The starting design is a nanobody directed at a peptidyl-prolyl cis-trans isomerase from Euryarchaeota.

Target: MIKKGDKVKVHYIGRLVNGEIFDTSMEDVAKEEGIYNPERVYEPIEFVVGEGALIEGFEEAVIGMDIGEEKTVTIPPEKAYGERNEMLVQKVPLSAFEGADFEPEEGMMILAEGIPARITEVTDEYVTLDFNHELAGEDLVFTIIVVGKEDNE

Starting nanobody: QVQLVESGGGLVQAGGSLRLSCAASGYTFDIYTIGWFRQAPGKEREGVAAMFIENGLPLYADSVKGRFTISRDKGKNTVYLQMDSLKPEDTATYYCAAELESRGLERYEQWGQGTQVTVSS

Computed backbone of the complex, before any changes:
Amino acid sequence: MIKKGDKVKVHYIGRLVNGEIFDTSMEDVAKEEGIYNPERVYEPIEFVVGEGALIEGFEEAVIGMDIGEEKTVTIPPEKAYGERNEMLVQKVPLSAFEGADFEPEEGMMILAEGIPARITEVTDEYVTLDFNHELAGEDLVFTIIVVGKEDNE
Amino acid sequence: QVQLVESGGGLVQAGGSLRLSCAASGYTFDIYTIGWFRQAPGKEREGVAAMFIENGLPLYADSVKGRFTISRDKGKNTVYLQMDSLKPEDTATYYCAAELESRGLERYEQWGQGTQVTVSS
């Protein structure tokens, strides 16, 4: 059974609670789910349990697992990517878009001075830009598969 | 691990100035944003100013625009908050906070211990 201090190799599939995949270490899953990146090396991740290299909820979930075991857990934001940062949500005047070759729309991804932002609200006066990481504030559903381990004996 | 150390707080008269510093050490190449929040007793913590480390783009709360300026040292993850034209309403504990950027399994917030700013009338 995996314990704190063990060096482990795991595969994972990360999903939002609505089932949408956001990341995986498995090439076949990435291709099947339409998120395949040919420049990425798909292989098990390797880490020492309890060193804080990964999100807290993921490290906690592997404790007590055996090699070859598969486990699905839901990790709350406080044990994952944290809550949303209010300073990264900015309202800008609608007039800032008067020179743009597009009309701002809710849900649109744009580059604001070279930084990616999601438009979350458009009103007669303002456009709200959200610079938060896409996973901030989200519960995350991870399927974890233990591939191997080295004991800390 | 990123450690955040604030300095520069103190007591100042209304209309005066203070400069806060936040030094980040550890895994500084992973910082997405670094900035300042504040909390007065009995109030919710609120954002003051933040900066994207990649390009230095500043963000400000409306209540401090034109009075506060966030800046950084070249080549270091040290961020400054220049606070001018201070008002009693600016009295609060000021916290440095960083948001780290990582692969899909790593990302977390780090907070300093806070520094007290008191603005007397």

Numbering runs sequentially along each chain, with no antibody scheme. Every structure and effect here comes from computation, not measurement.

The binder's CDR3 places L105 among the target's Y12, I45, L54, F58 and F142. From CDR2, F52 and L59 cover a second patch, the target's M87, L88, Q90, I115 and F131, while framework F37 rests on the target's N85. This design is the first template, meaning the best so far. All swaps are in the binder.

## Variant 1

Y32V, G104K and L105V alter residues that hydrogen-bond to the target's F131 backbone, Y81 and I55 backbone, respectively. What follows is a predicted impairment of binding. No reliable pose emerges. Lysine may crowd a spot suited to glycine, but any of the swaps could be responsible.

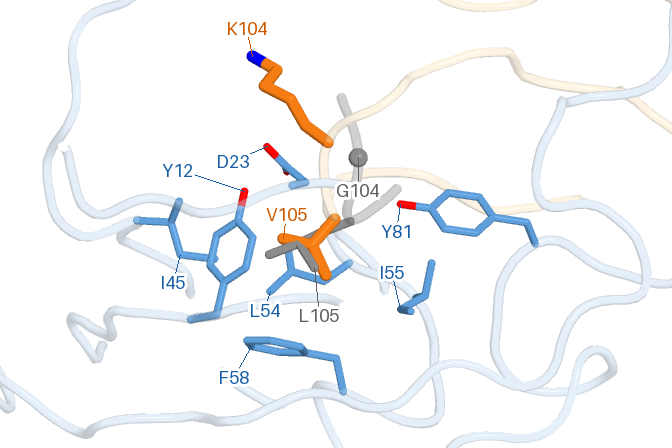
L105V and G104K near the target's Y12, I55 and Y81, with old side chains gray, new ones orange and target residues blue. Here and below, any dashes link polar atoms that lie close in one sampled model; a bond that most other predictions lack is treated as absent in the text.

## Variant 2

N55D replaces an asparagine bonded to the target's E113 backbone, and L59T a leucine lying on the target's M87, L88 and Q90. In the model, the binder appears to bind less tightly, and its placement is uncertain. Aspartate may repel E113, and threonine offers less nonpolar surface.

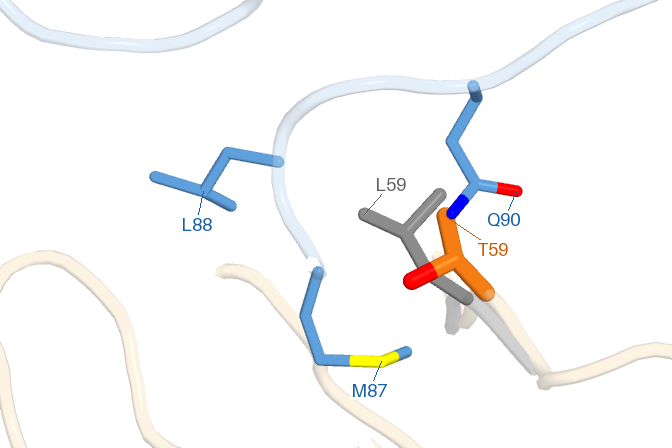
L59T, overlaid on the template's pose, with the target's M87, L88 and Q90.

## Variant 3

F52L removes a ring touching the target's L88, I115 and F131, while E109M changes a residue with no consistent contact. The pair produces weaker predicted binding, without a dependable pose. Leucine may underfill the ring's space.

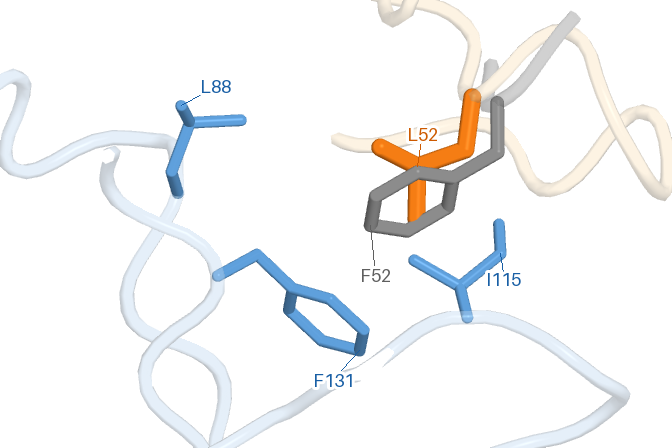
F52L beside the target's L88, I115 and F131.

## Variant 4

L105V shortens the leucine in the hydrophobic pocket. E106F and R107D change residues that only graze the area around the target's I55. Predicted affinity probably stays level with the template, which is kept.

V105 holds the target's L54, F58 and F142 but loses Y12 and I45. New contacts may compensate: F106 meets the target's L54, D107 makes a backbone bond with its A53, and S102 bonds to its Y81. Valine alone therefore seems unlikely to explain variant 1.

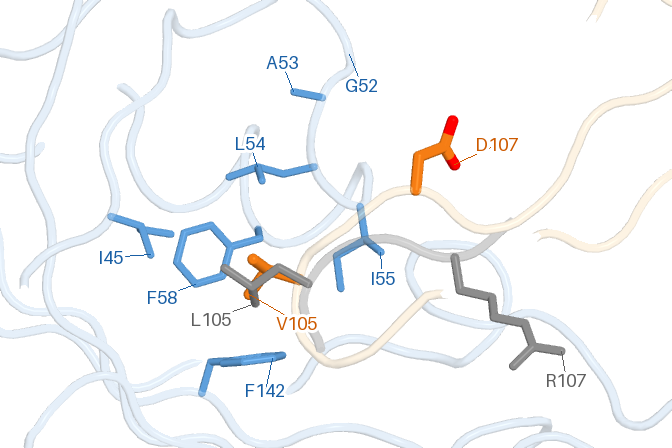
L105V and R107D with the target's A53, L54, I55 and F58.

## Variant 5

N55R replaces the asparagine at the target's E113 and I115. R107K changes an arginine brushing the target's I55, and Y108H a tyrosine without a steady partner. The modelled interface is plausibly more stable, and this becomes the template.

R55 keeps both contacts, and its charge may suit E113. K107 makes a backbone bond with the target's A53, while H108 lies against the target's Y81 and bonds to the backbone of A80, Y81 and G82. Any of these could contribute.

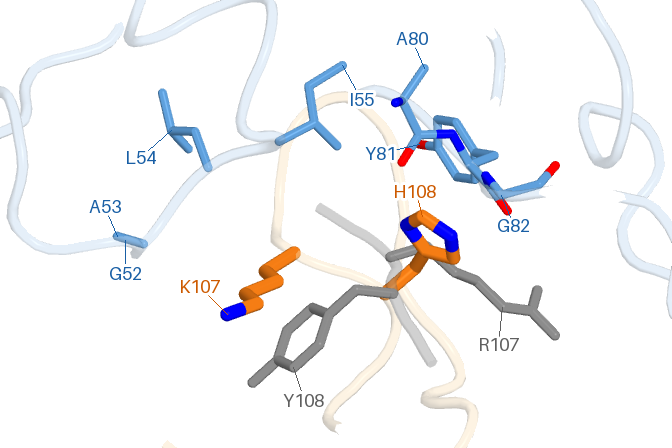
Y108H and R107K near the target's A53, A80, Y81 and G82.

## Variant 6

F52T takes the ring off the target's L88, I115 and F131, and L105Y replaces the pocket leucine. According to the prediction, this variant binds far worse than the template. It has no trustworthy pose. Threonine probably leaves a gap, and tyrosine may overfill the pocket.

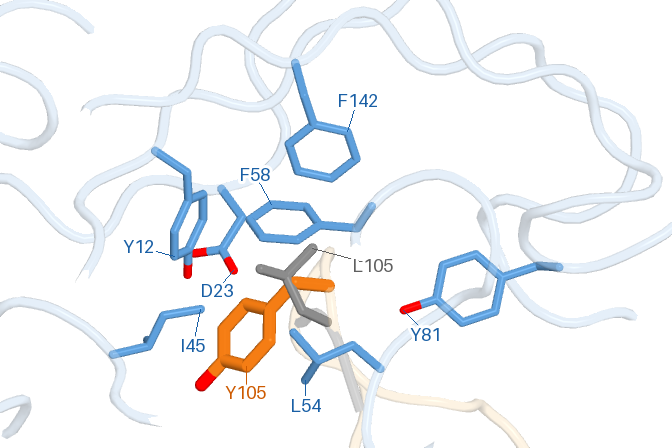
L105Y among the target's Y12, I45, F58 and F142.

## Variant 7

Y32I and F52Y change aromatics contacting the target's I115 and F131, and G104I changes the glycine bonded to the target's Y81. Predicted binding is severely impaired, with no clear docking position. As in variant 1, both Y32 and G104 are gone, suggesting that at least one matters.

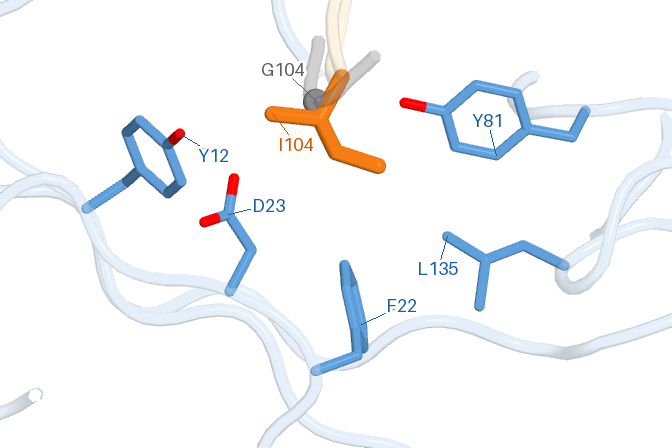
G104I near the target's F22, D23 and Y81.

## Variant 8

S102K changes a serine skimming the target's Y81 and H133, L105I reshapes the pocket residue, and H108Y removes the histidine bonded to the target's backbone around Y81. The modelled binder appears to hold less tightly. Its pose is unresolved, so the cause is unclear, though lysine may be too long at 102.

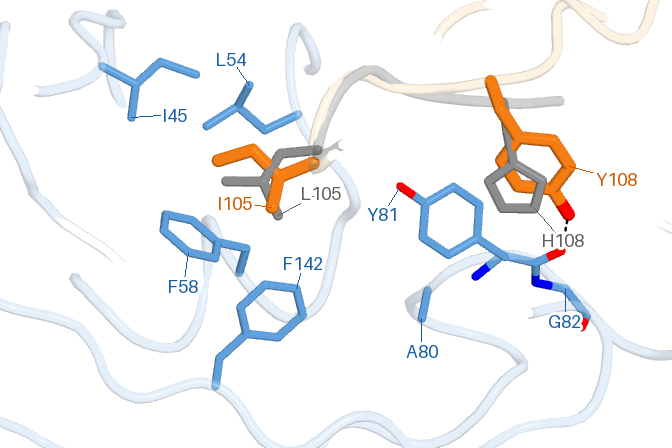
L105I and H108Y with the target's L54, F58 and Y81.

## Variant 9

L105P replaces the pocket leucine, and E109Y a glutamate just reaching the target's G82. The result is much tighter predicted binding, and both swaps enter the template.

P105 keeps the target's Y12, I45, F58 and F142, plus the backbone bond to I55. Y109 only brushes the target's N85. R103 now lies against the target's R40 and G104 bonds to its D23, although H108 loses its bond to Y81. Proline may stiffen the loop in a fitting shape, but removing a negative charge near this acidic target could also help.

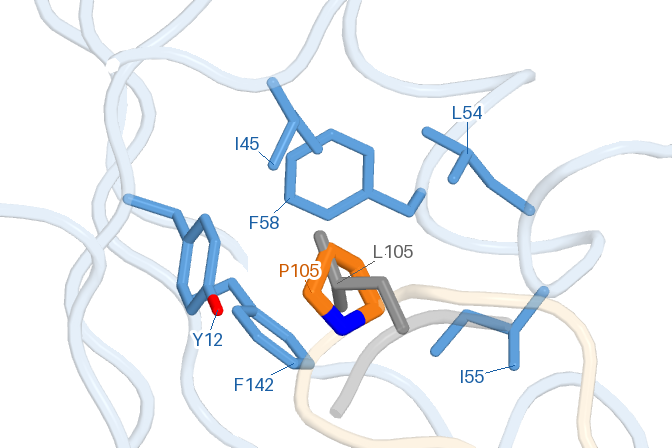
L105P among the target's Y12, I45, F58 and F142.

## Variant 10

E99Q alters a glutamate at the fringe of the target's L88 and H133, and R103Y replaces the arginine against the target's R40. Predicted affinity probably sinks far below the template's.

Q99 sits much as before, but Y103 finds no lasting partner, and H108 leaves the target's H133. Arginines can stack despite their like charges, so losing that contact may be the cost.

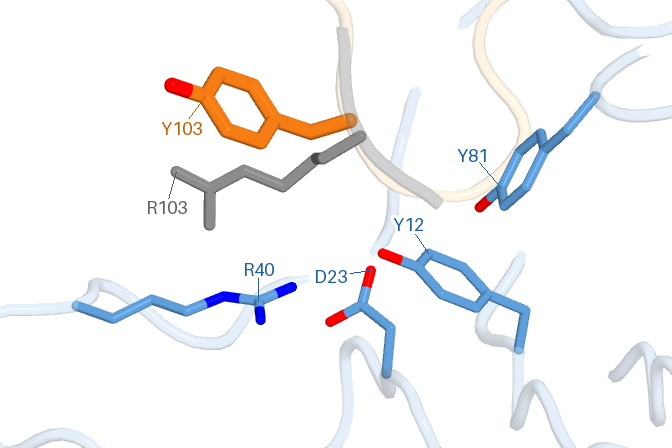
R103Y near the target's D23 and R40.

## Variant 11

L59F enlarges the residue on the target's M87, L88 and Q90, and S102A trims a serine grazing the target's Y81. The computed interface is plausibly more stable, making this the template.

F59 additionally reaches the target's F131, while A102 remains peripheral. A50 gains the target's M87, and R103 its D23. Fuller hydrophobic coverage may help, though neither swap is tested alone.

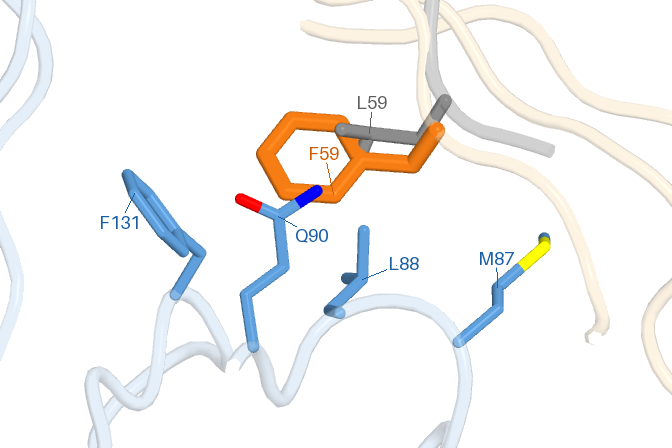
L59F with the target's M87, L88, Q90 and F131.

## Variant 12

T33L changes a threonine with no regular contact, F59L shrinks the ring spanning the target's M87 and F131, and H108Y replaces the histidine bonded to the target's Y81. The prediction has this variant binding about as well as the template, which stays.

L33 skims the target's L88, L59 loses its M87 but keeps F131, and Y108 trades the hydrogen bond for packing on the target's H133. Gains and losses seem to cancel.

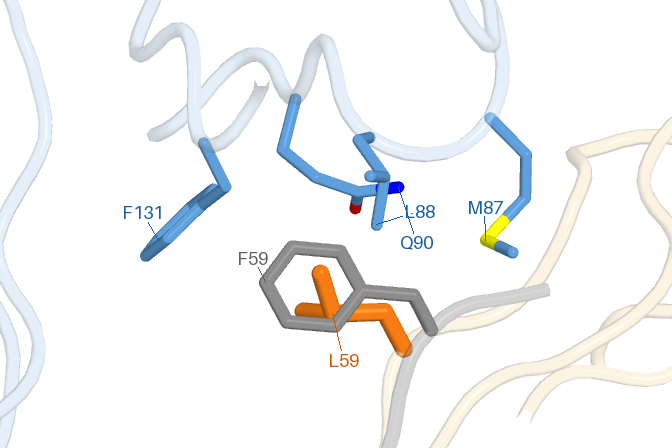
F59L beside the target's M87, L88, Q90 and F131.

## Variant 13

F52W enlarges the ring on the target's L88, I115 and F131. R103Q removes the arginine at the target's D23 and R40, and H108I the histidine on its Y81. A large impairment of binding is predicted.

Of the ring's contacts, W52 retains only I115, and neighboring binder residues let go of the target's M87. Q103 has no stable contact, while I108 covers the target's Y81 and H133. Tryptophan may pry the CDR2 patch apart, with the missing arginine adding to the damage.

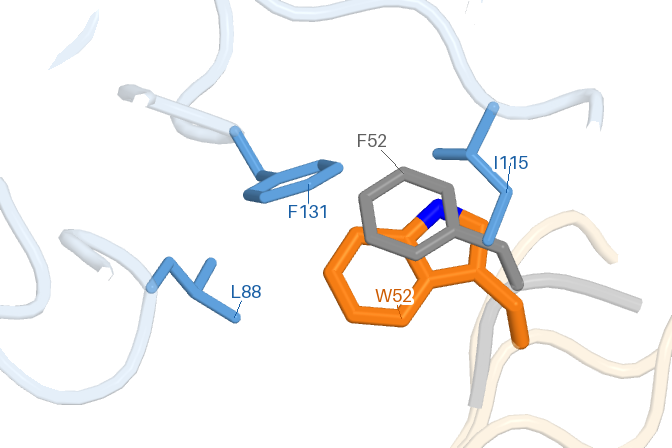
F52W beside the target's L88, I115 and F131.

## Variant 14

F59L and H108Y again change the residues on the target's M87 and Y81, now alongside E99M, at a glutamate just touching the target's H133. The modelled binder appears to bind more tightly and becomes the template.

L59 and Y108 repeat their variant 12 contacts. M99 lightly meets the target's N85, M87 and L88, F37 picks up its M87, and L57 its F131. The comparison with variant 12 points to E99M, perhaps because an uncharged chain suits this nonpolar edge, though omitting T33L could also matter.

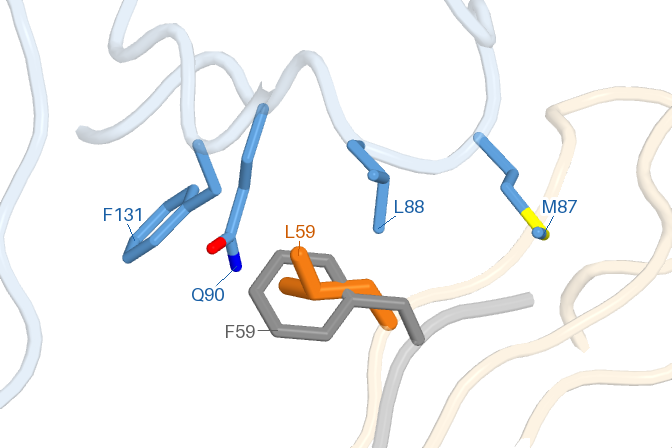
F59L with the target's M87, L88, Q90 and F131.

## Variant 15

L57N replaces a leucine on the target's I115 and F131, and R103S the arginine on its D23 and R40. This produces much weaker predicted binding and no credible pose. Both swaps probably sacrifice useful packing.

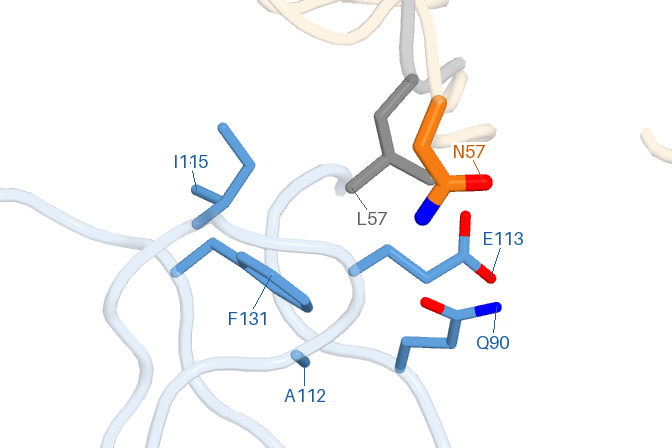
L57N, overlaid on the template's pose, near the target's I115 and F131.

## What the predictions favor

The best design is variant 14, with a confidently modelled interface and far better predicted binding than the start. Its net swaps are N55R, E99M, S102A, L105P, R107K and E109Y.

Final nanobody: QVQLVESGGGLVQAGGSLRLSCAASGYTFDIYTIGWFRQAPGKEREGVAAMFIERGLPLYADSVKGRFTISRDKGKNTVYLQMDSLKPEDTATYYCAAMLEARGPEKYYQWGQGTQVTVSS

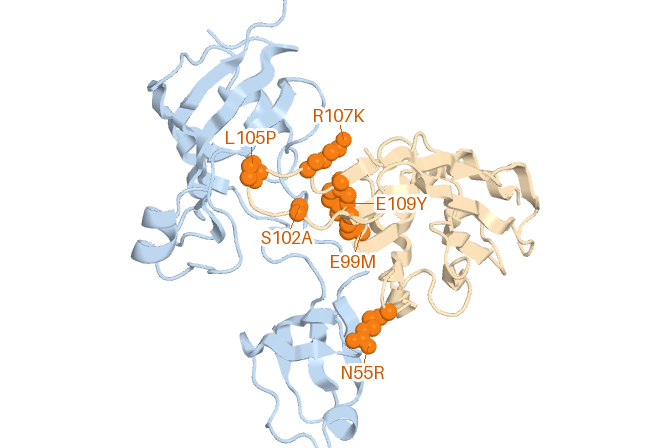
The final complex, target pale blue and binder pale orange, with side chains that differ from the start as orange spheres.

The predictions favor a compact nonpolar residue at binder position 105, with proline in the best designs, filling the target's Y12, F58 and F142 pocket. Backbone bonds from binder 104, 105 and 107 secure the loop. Glycine at 104 and arginine at 103 look worth keeping, the arginine despite the target's nearby R40. Alanine or serine fits at 102, and histidine or tyrosine at 108 covers the target's Y81, as does Y109 in the final design.

On the target's L88, I115 and F131 patch, the predictions favor binder F52, L57 and either leucine or phenylalanine at 59, with R55 and M99 at the edges. Avoid resizing F52, replacing Y32, putting polar residues at 57 or 59, or adding an acid at 55 or bulk at 104. These warnings are inferences, since every swap came with others.